# Binding a B3 domain protein from Salvia splendens

A tryptophan in a loop is the most distinctive residue of this site on the B3 domain-containing protein At5g57720-like isoform X1 from Salvia splendens. The site also takes in a largely hydrophobic sheet and the edge of one of its strands. The binder is a 73-residue minibinder. All structures here are computer models, and every effect on binding is predicted from them rather than measured.

Target sequence: MSSHYVPAHVIPAFSKHYSVYHDREFLDIPRKWVSRHGHRTPDSCTLELVNGLQWSVHLTKSRYVTWCFDGGWSEFVRGARIEPNDFLVFLYNGDGVFQVLRFNDQGWMPMRDLTSVEDLAMQLRRDGDTSSDDTGVER

Starting binder: SAFFSNFKEFAESFFENFGLPEDFKEEAKKLLKELKSDDEEVKEKASKKISKLMKKYFKEKFEKNGGDVTFKF

Predicted starting complex, target first:
């Protein structure tokens, strides 16, 4: 139909290192990504972590400055517990949905991002149990 | 619509489709087997190792391409 469709086998992506100095309130989208894919990106977007948690964000589109996620971005940063120097990969699945991979400064995705809410609650309970026995925690 | 629905699916897709260096392929097979283990500690350690490989791959790919890449499957 239209050359604006992204084929099912093609995933536009970009990366960002999260900077507490620049990215706390909004996140600029790389200019090349916008040039190539911005026309297929709606103003209302969804950011989804690997475990399925989602946040709604607004994409501000400007002729004059770099496009950015703004409305909802700080909620995502806080809710996903994004930390300074986290490496973020945004995989665009179309229709405003970005799957976000977050790698911490130790080099891996935090286990919370990989864990369902149910399993996380169980893990937190186990951690609480081991805090009463210091010799059991150090394994 | 979703590219993947959980980490295990993504890890499998990643190793199959994203062109890892040949010298990592045997380690990848081992790590994917460990992700399916009944031992939670084994799974967690495998998850961290797979994540480190993913981070290295993505950083190198984006650095070579100016911060954006289009992946094909």
């Amino acid at each position: 139909m239209s050359s604006h469709y992204v084929p099912a086998h093609v995933i536009p992506a970009f990366s960002k290192h999260y900077s507490v100095y620049h990215d706390r309130e909004f996140l600029d989208i790389p200019r090349k990504w916008v040039s190539r894919h911005g026309h297929r990106t709606p103003d209302s977007c969804t950011l989804e972590l690997v475990n399925g948690l989602q946040w709604s964000v607004h994409l501000t589109k400007s002729r004059y400055v770099t496009w950015c996620f703004d409305g909802g971005w700080s909620e995502f940063v806080r809710g996903a517990r994004i930390e300074p120097n986290d490496f973020l990969v945004f995989l665009y699945n179309g229709d405003g949905v970005f799957q976000v991979l977050r790698f911490n400064d130790q080099g891996w995705m935090p286990m919370r991002d990989l864990t369902s809410v149910e399993d996380l609650a169980m893990q937190l309970r186990r951690d609480g149990d081991t805090s009463s026995d210091d010799t059991g925690v150090e394994r | 619509s979703a590219f993947f629905s959980n980490f295990k699916e993504f890890a499998e897709s990643f190793f199959e489709n994203f062109g890892l260096p040949e010298d990592f392929k045997e380690e990848a097979k081992k790590l994917l087997k460990e992700l399916k283990s009944d031992d939670e500690e084994v799974k967690e350690k495998a998850s961290k190792k797979i994540s480190k490989l993913m981070k290295k791959y993505f950083k190198e790919k984006f650095e070579k391409n100016g911060g954006d890449v289009t992946f094909k499957f």

Initially, the binder's third helix runs from the target's W108 across the sheet, where binder F58 and F62 rest. Its terminal strand pairs with target H9, I11 and A13 through backbone hydrogen bonds. Every change below is made in the binder, and each mutant is built on the best design so far.

## 1. E44->D + K48->E + F71->V

When E44->D + K48->E + F71->V is assessed, the mutant is predicted to bind far less strongly than the starting design. In the third helix, D44 and E48 give up contact with target M111 and W108, respectively. In the strand, V71 keeps its backbone bond to I11 but no longer covers A13 and L91. All three side chains are shorter, and the lost packing probably adds up.

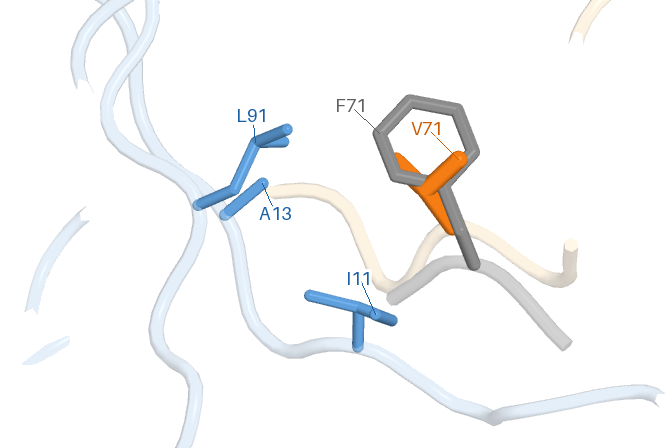
F71->V beside target I11, A13 and L91, with the old side chain gray, the new one orange and target residues blue. The close-ups each come from a single predicted structure, whose polar contacts are dashed; only those that persist from model to model count as bonds in the text.

## 2. K48->W + T70->Y

Predicted affinity after K48->W + T70->Y is greatly reduced. W48 lies against target W108, as the lysine did. Y70 preserves the threonine's contact with V10 and hydrogen bond to H37, and adds packing on P12 and H37. Binder F4 leaves Q99, but the contacts hardly explain so large a decline.

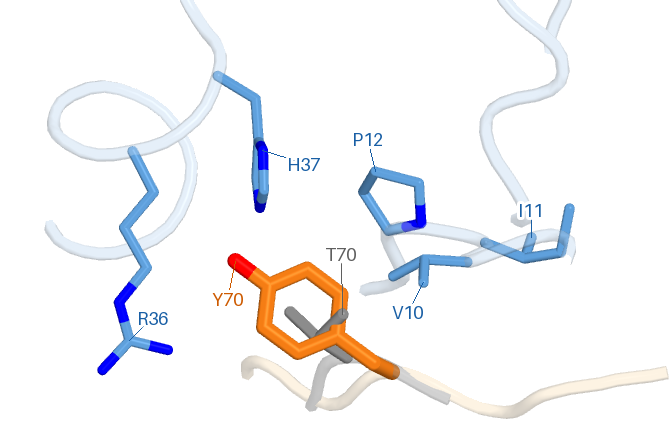
T70->Y with target V10, I11, P12, R36 and H37.

## 3. K52->L + F58->L + F62->N + D68->F

Computed binding strength for K52->L + F58->L + F62->N + D68->F is far lower than for the best design so far. L52 loses target W108 and the backbone bond to G107, while L58 loses L101. N62 trades packing on A13, F14, S15 and V89 for a hydrogen bond to S15. F68 makes no lasting contact, and the binder shifts. Removing two rings from the hydrophobic sheet is a plausible cause.

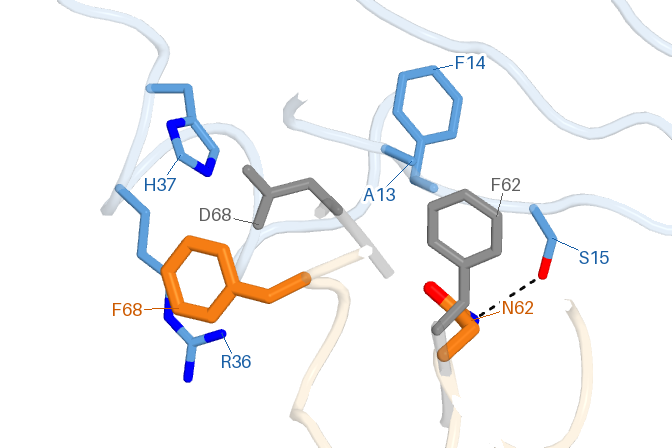
D68->F and F62->N near target A13, F14, S15, R36 and H37, with the old binder laid onto the new pose.

## 4. F7->W + M54->F + D68->Y

Binding after F7->W + M54->F + D68->Y is expected to weaken. The larger side chains find no new partners at positions 7 and 54: W7 still meets target M109 and L114, and F54 still meets F103. Y68 stays against K32 and W33 but exchanges the salt bridge to R36 for packing on R36 and H37 and a hydrogen bond to H37. These contacts offer no clear explanation.

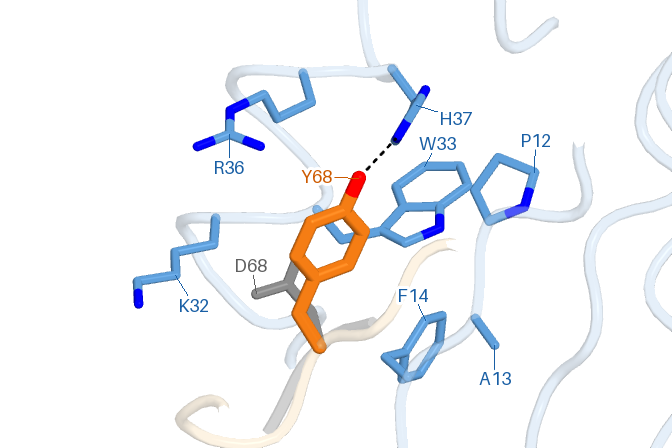
D68->Y among target P12, A13, F14, K32, W33, R36 and H37.

## 5. E44->N + K52->N + F71->A + F73->Y

With E44->N + K52->N + F71->A + F73->Y, the mutant is modelled as binding much less strongly than the best design so far. N44 only grazes target M111, and N52 loses W108. The strand pairing slips: binder V69 now bonds to I11 and A71 to H9, leaving Y73 packed on H9 and I11 without its backbone bond. The ring at 71 may help hold the strand in register.

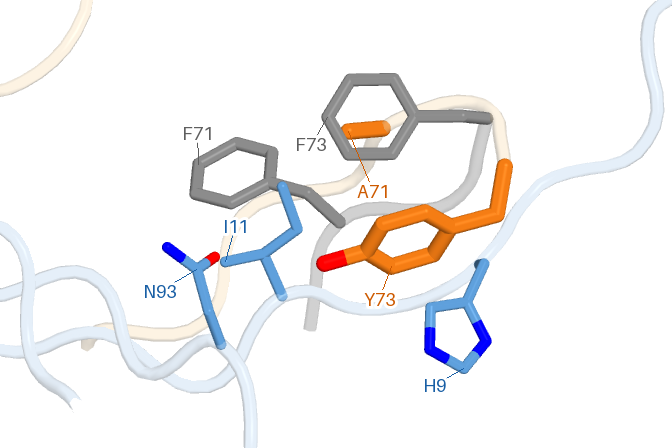
F71->A and F73->Y near target H9, I11 and N93, with the old binder laid onto the new pose.

## 6. K48->F + G67->S + T70->N

Affinity after K48->F + G67->S + T70->N is predicted to fall. F48 retains target W108, N70 retains V10 and H37, and S67 packs on P30, which the glycine only brushed. Farther away, binder F3 leaves I11 and F4 leaves Q99. Little is lost at the changed positions, so the cause remains unclear.

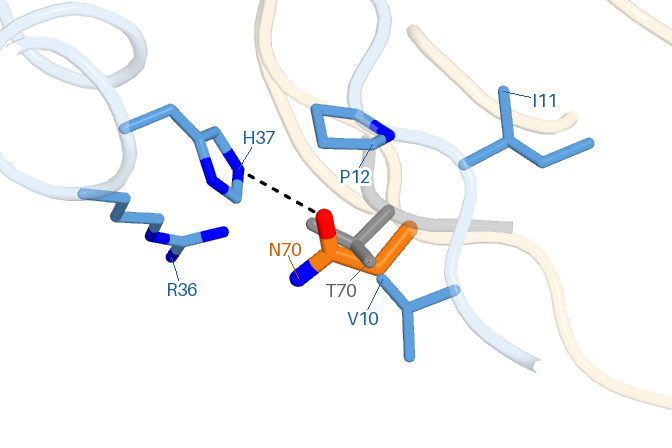
T70->N with target V10, I11, P12, R36 and H37.

## 7. F3->Y + K55->H + F58->R

Predicted binding for F3->Y + K55->H + F58->R is far weaker than for the best design so far. The mutant cannot be placed reliably, so only the old contacts inform. F3 lay on target I11 and N93, K55 spanned F87, F103 and G107, and F58 covered V89, L101 and F103. An arginine's charge would probably be poorly accommodated on that last, nonpolar patch.

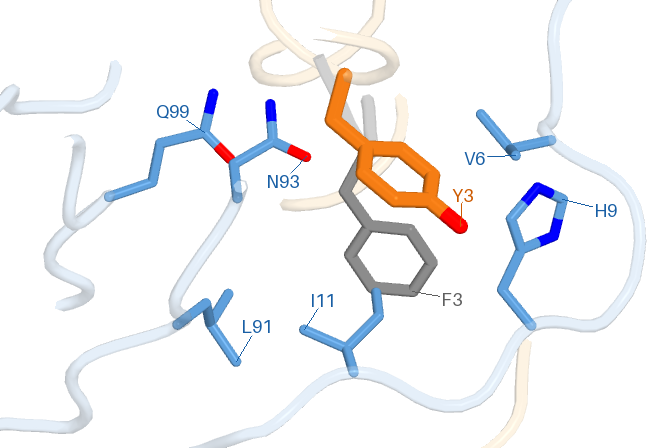
F3->Y with target V6, H9, I11, L91, N93 and Q99.

## 8. D68->A + F73->V

Binding after D68->A + F73->V is computed to improve, and this mutant becomes the best design so far. A68 still packs on target K32 and W33, although the salt bridge to R36 is gone. V73, a residue well suited to strands, keeps the backbone bond to H9 and packs on both H9 and I11. Binder F3 and F4 move from I11 and Q99 toward T115 and M111. The salt bridge appears dispensable, but neither change can be credited alone.

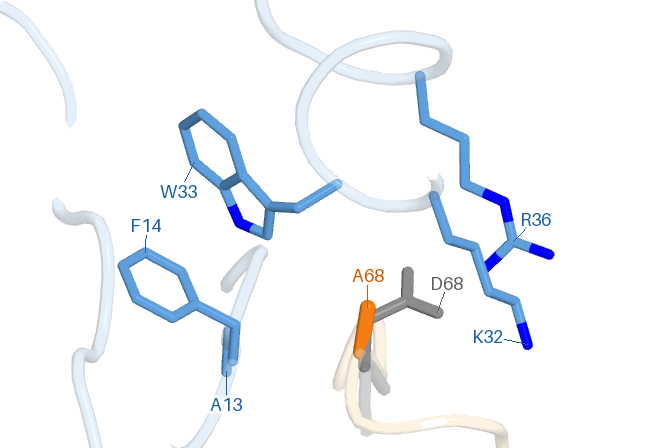
D68->A beside target A13, F14, K32, W33 and R36.

## 9. K48->W + K52->H + V69->D

The K48->W + K52->H + V69->D mutant is expected to bind far less strongly than the best design so far. W48 keeps target W108, but H52 leaves it and bonds to the Q106 backbone. D69 maintains the pairing with A13, although aspartate generally suits strands poorly. Binder F3, F4 and E44 also lose contacts with T115 or M111. Every replacement of K52 loses W108, suggesting that lysine's long chain fits this ring.

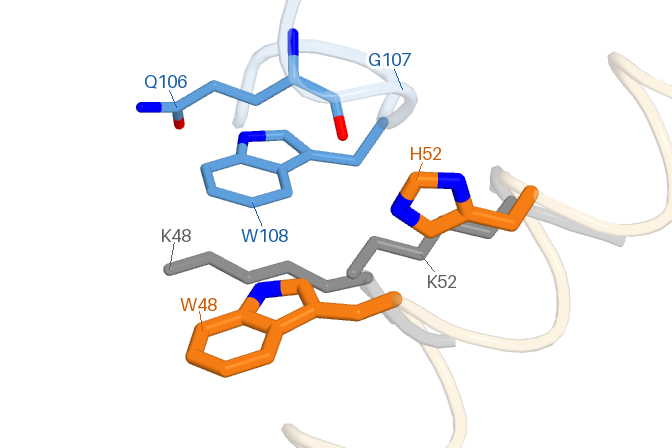
K52->H and K48->W against target Q106, G107 and W108.

## 10. K59->R + F62->H

Modelled affinity after K59->R + F62->H drops sharply. R59 stays on target F87 and adds a hydrogen bond to H17. H62 bonds to both the side chain and backbone of S15 but abandons A13, F14 and V89. As with asparagine here, polar bonds seem a poor exchange for hydrophobic coverage.

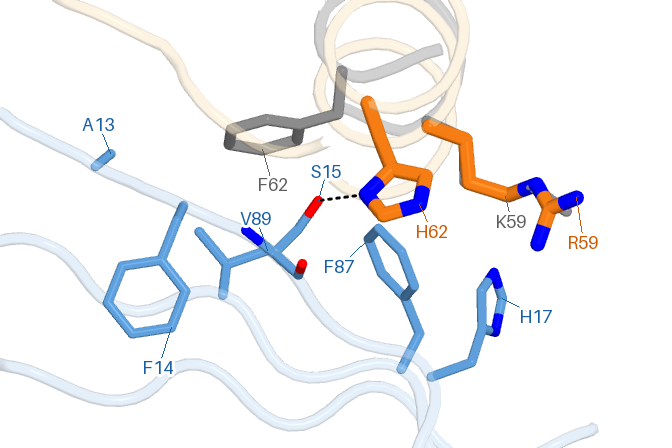
F62->H and K59->R with target A13, F14, S15, H17, F87 and V89.

## 11. F62->A + T70->Y

Binding strength for F62->A + T70->Y is predicted to be far below that of the best design so far. Of the phenylalanine's four partners, A62 retains only a faint touch on target S15. Y70 packs on V10 and H37, with its hydrogen bond redirected from H37 to R36. The vacated space at 62 is a likely cost, though Y70 also appears in mutant 2 and may contribute.

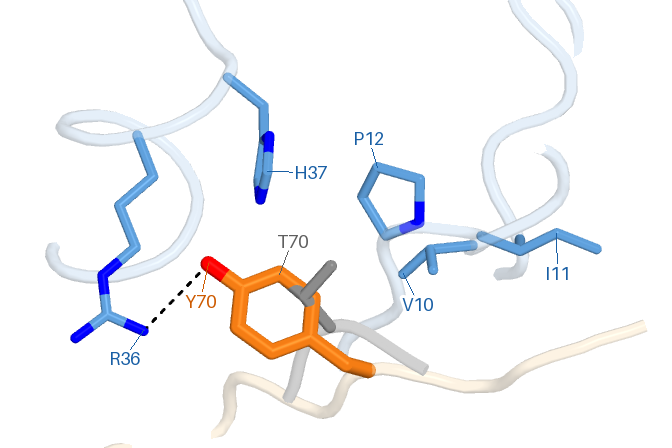
T70->Y beside target V10, I11, P12, R36 and H37.

## 12. F62->I + A68->L

Binding after F62->I + A68->L is reduced in the prediction. I62 preserves all four packing partners, while L68 moves from target K32 and W33 to V10. The binder shifts, and its K55 loses a hydrogen bond to the N104 backbone. The decline is milder than in the other mutants at 62, consistent with a preference for hydrophobic bulk, although the accompanying changes differ.

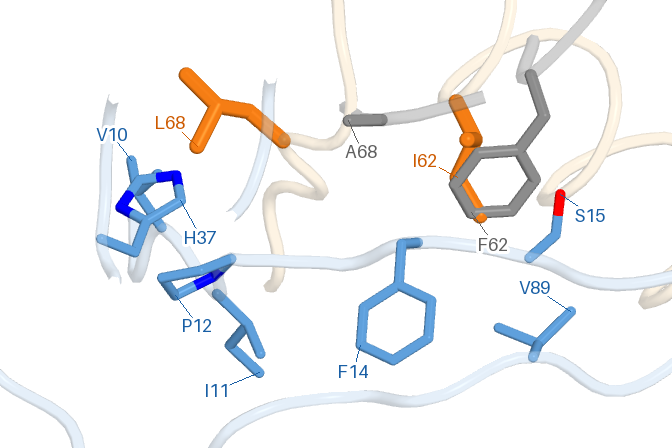
F62->I and A68->L among target V10, I11, P12, F14, S15, H37 and V89.

## 13. F3->M + K55->A + F71->T

Assessed against the best design so far, F3->M + K55->A + F71->T is computed to bind much less strongly. M3 keeps target T115 but loses M111, L114 and the backbone bond to D119. A55 reaches only F103, giving up F87, G107 and N104. T71 bonds to the I11 backbone but leaves A13, and binder V73 unpairs from H9. Loosening in all three regions probably contributes.

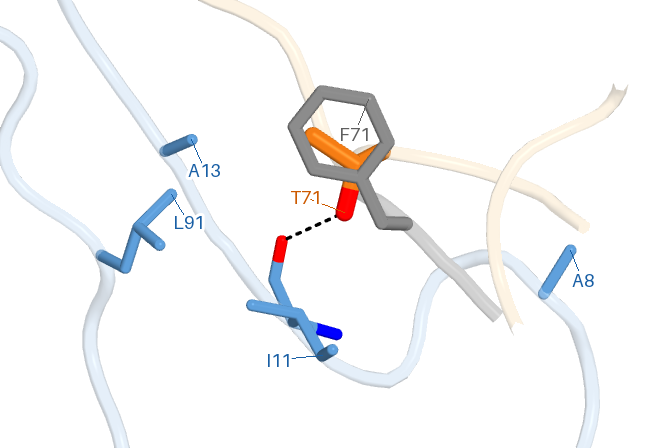
F71->T near target A8, I11, A13 and L91.

## 14. F3->D + S5->G + G67->N

Predicted affinity after F3->D + S5->G + G67->N is improved, and the changes are carried forward. In the N-terminal loop, D3 gives up packing on target M111, L114 and T115 but gains packing and a backbone bond with S116. It keeps the backbone bond to D119 despite their like charges. Position 5 has no steady contact before or after. N67 retains its backbone bond to S15 and packs on P30, while binder F18 reaches I11 and F58 trades F103 for L91. The added contacts may outweigh the lost ring.

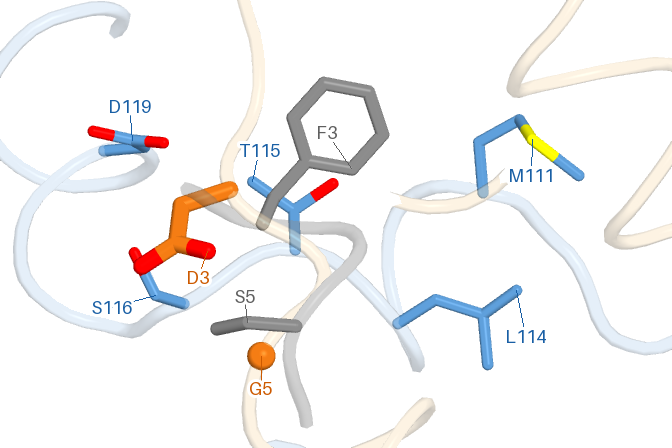
F3->D and S5->G near target M111, L114, T115, S116 and D119.

## 15. D3->Q + A68->E + F71->S

Modelled binding strength for D3->Q + A68->E + F71->S is lower than for the best design so far. Q3 keeps both backbone bonds but stops packing on target S116. E68 leaves K32 and W33 for V10, a salt bridge to R36 and a hydrogen bond to H37. S71 pairs with H9 instead of I11, and binder N67 with A13 instead of S15. This slippage echoes mutant 5 and may cancel any benefit of the salt bridge.

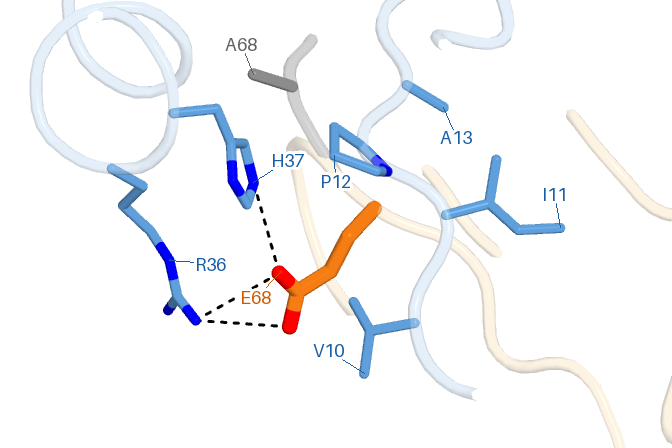
A68->E near target V10, I11, P12, A13, R36 and H37, with the old binder laid onto the new pose.

## 16. A2->I + F4->L + N6->P + K29->E

Binding after A2->I + F4->L + N6->P + K29->E is predicted to improve, and this mutant is retained. I2 packs on target M111 and T115, whereas alanine made only glancing contacts. L4 keeps M111 and L114 while releasing T115. In the first helix, P6 replaces a hydrogen bond to the N51 backbone with packing on N51 and S116. Position 29 remains without steady contact. A snugger, possibly stiffer N-terminus could explain the gain, though no change is tested alone.

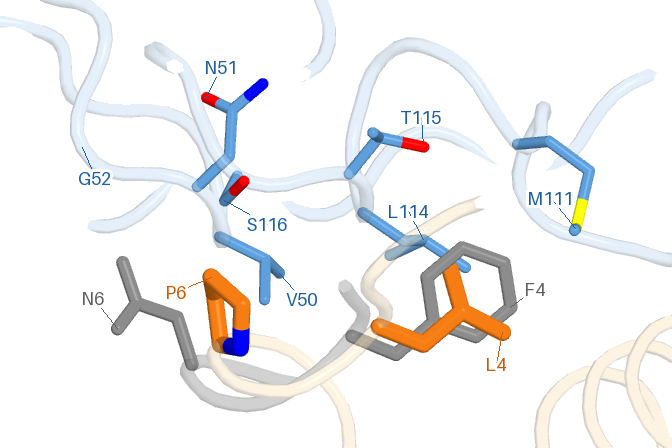
N6->P and F4->L with target V50, N51, G52, M111, L114, T115 and S116.

## The resulting design

Mutant 16 is the best overall, combining its changes with those of mutants 8 and 14. It is predicted to bind far more strongly than the starting design, and its interface is modelled with confidence.

Final binder: SIDLGPFKEFAESFFENFGLPEDFKEEAEKLLKELKSDDEEVKEKASKKISKLMKKYFKEKFEKNGNAVTFKV

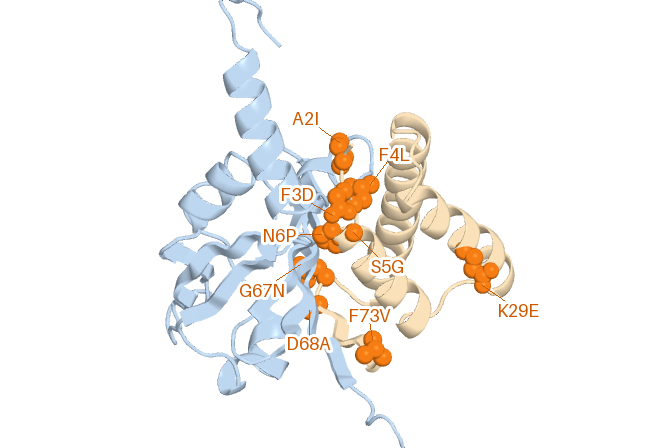
The final complex, with the target pale blue, the binder pale orange and side chains that differ from the start as orange spheres.

## What the target wants from a binder

Because changes are always made in groups, preferences at single positions are inferences. The predictions favor phenylalanines at binder positions 58, 62 and 71, covering the target sheet around A13, V89 and L101. They also favor long lysine chains at 48 and 52 against W108, and at 55 against F87 and F103.

Along the binder strand, the favored arrangement pairs N67, V69, F71 and V73 with target S15, A13, I11 and H9, with a small alanine at 68 and threonine at 70. At the N-terminus, the models favor aliphatic I2 and L4 around target M111, with D3 and P6 against S116 and F7 on M109 and L114.

The predictions discourage shrinking the three central phenylalanines or making them polar, shifting the strand register, and adding aromatic bulk at 48, 68 or 70. New hydrogen bonds and salt bridges are not expected to repay lost hydrophobic packing.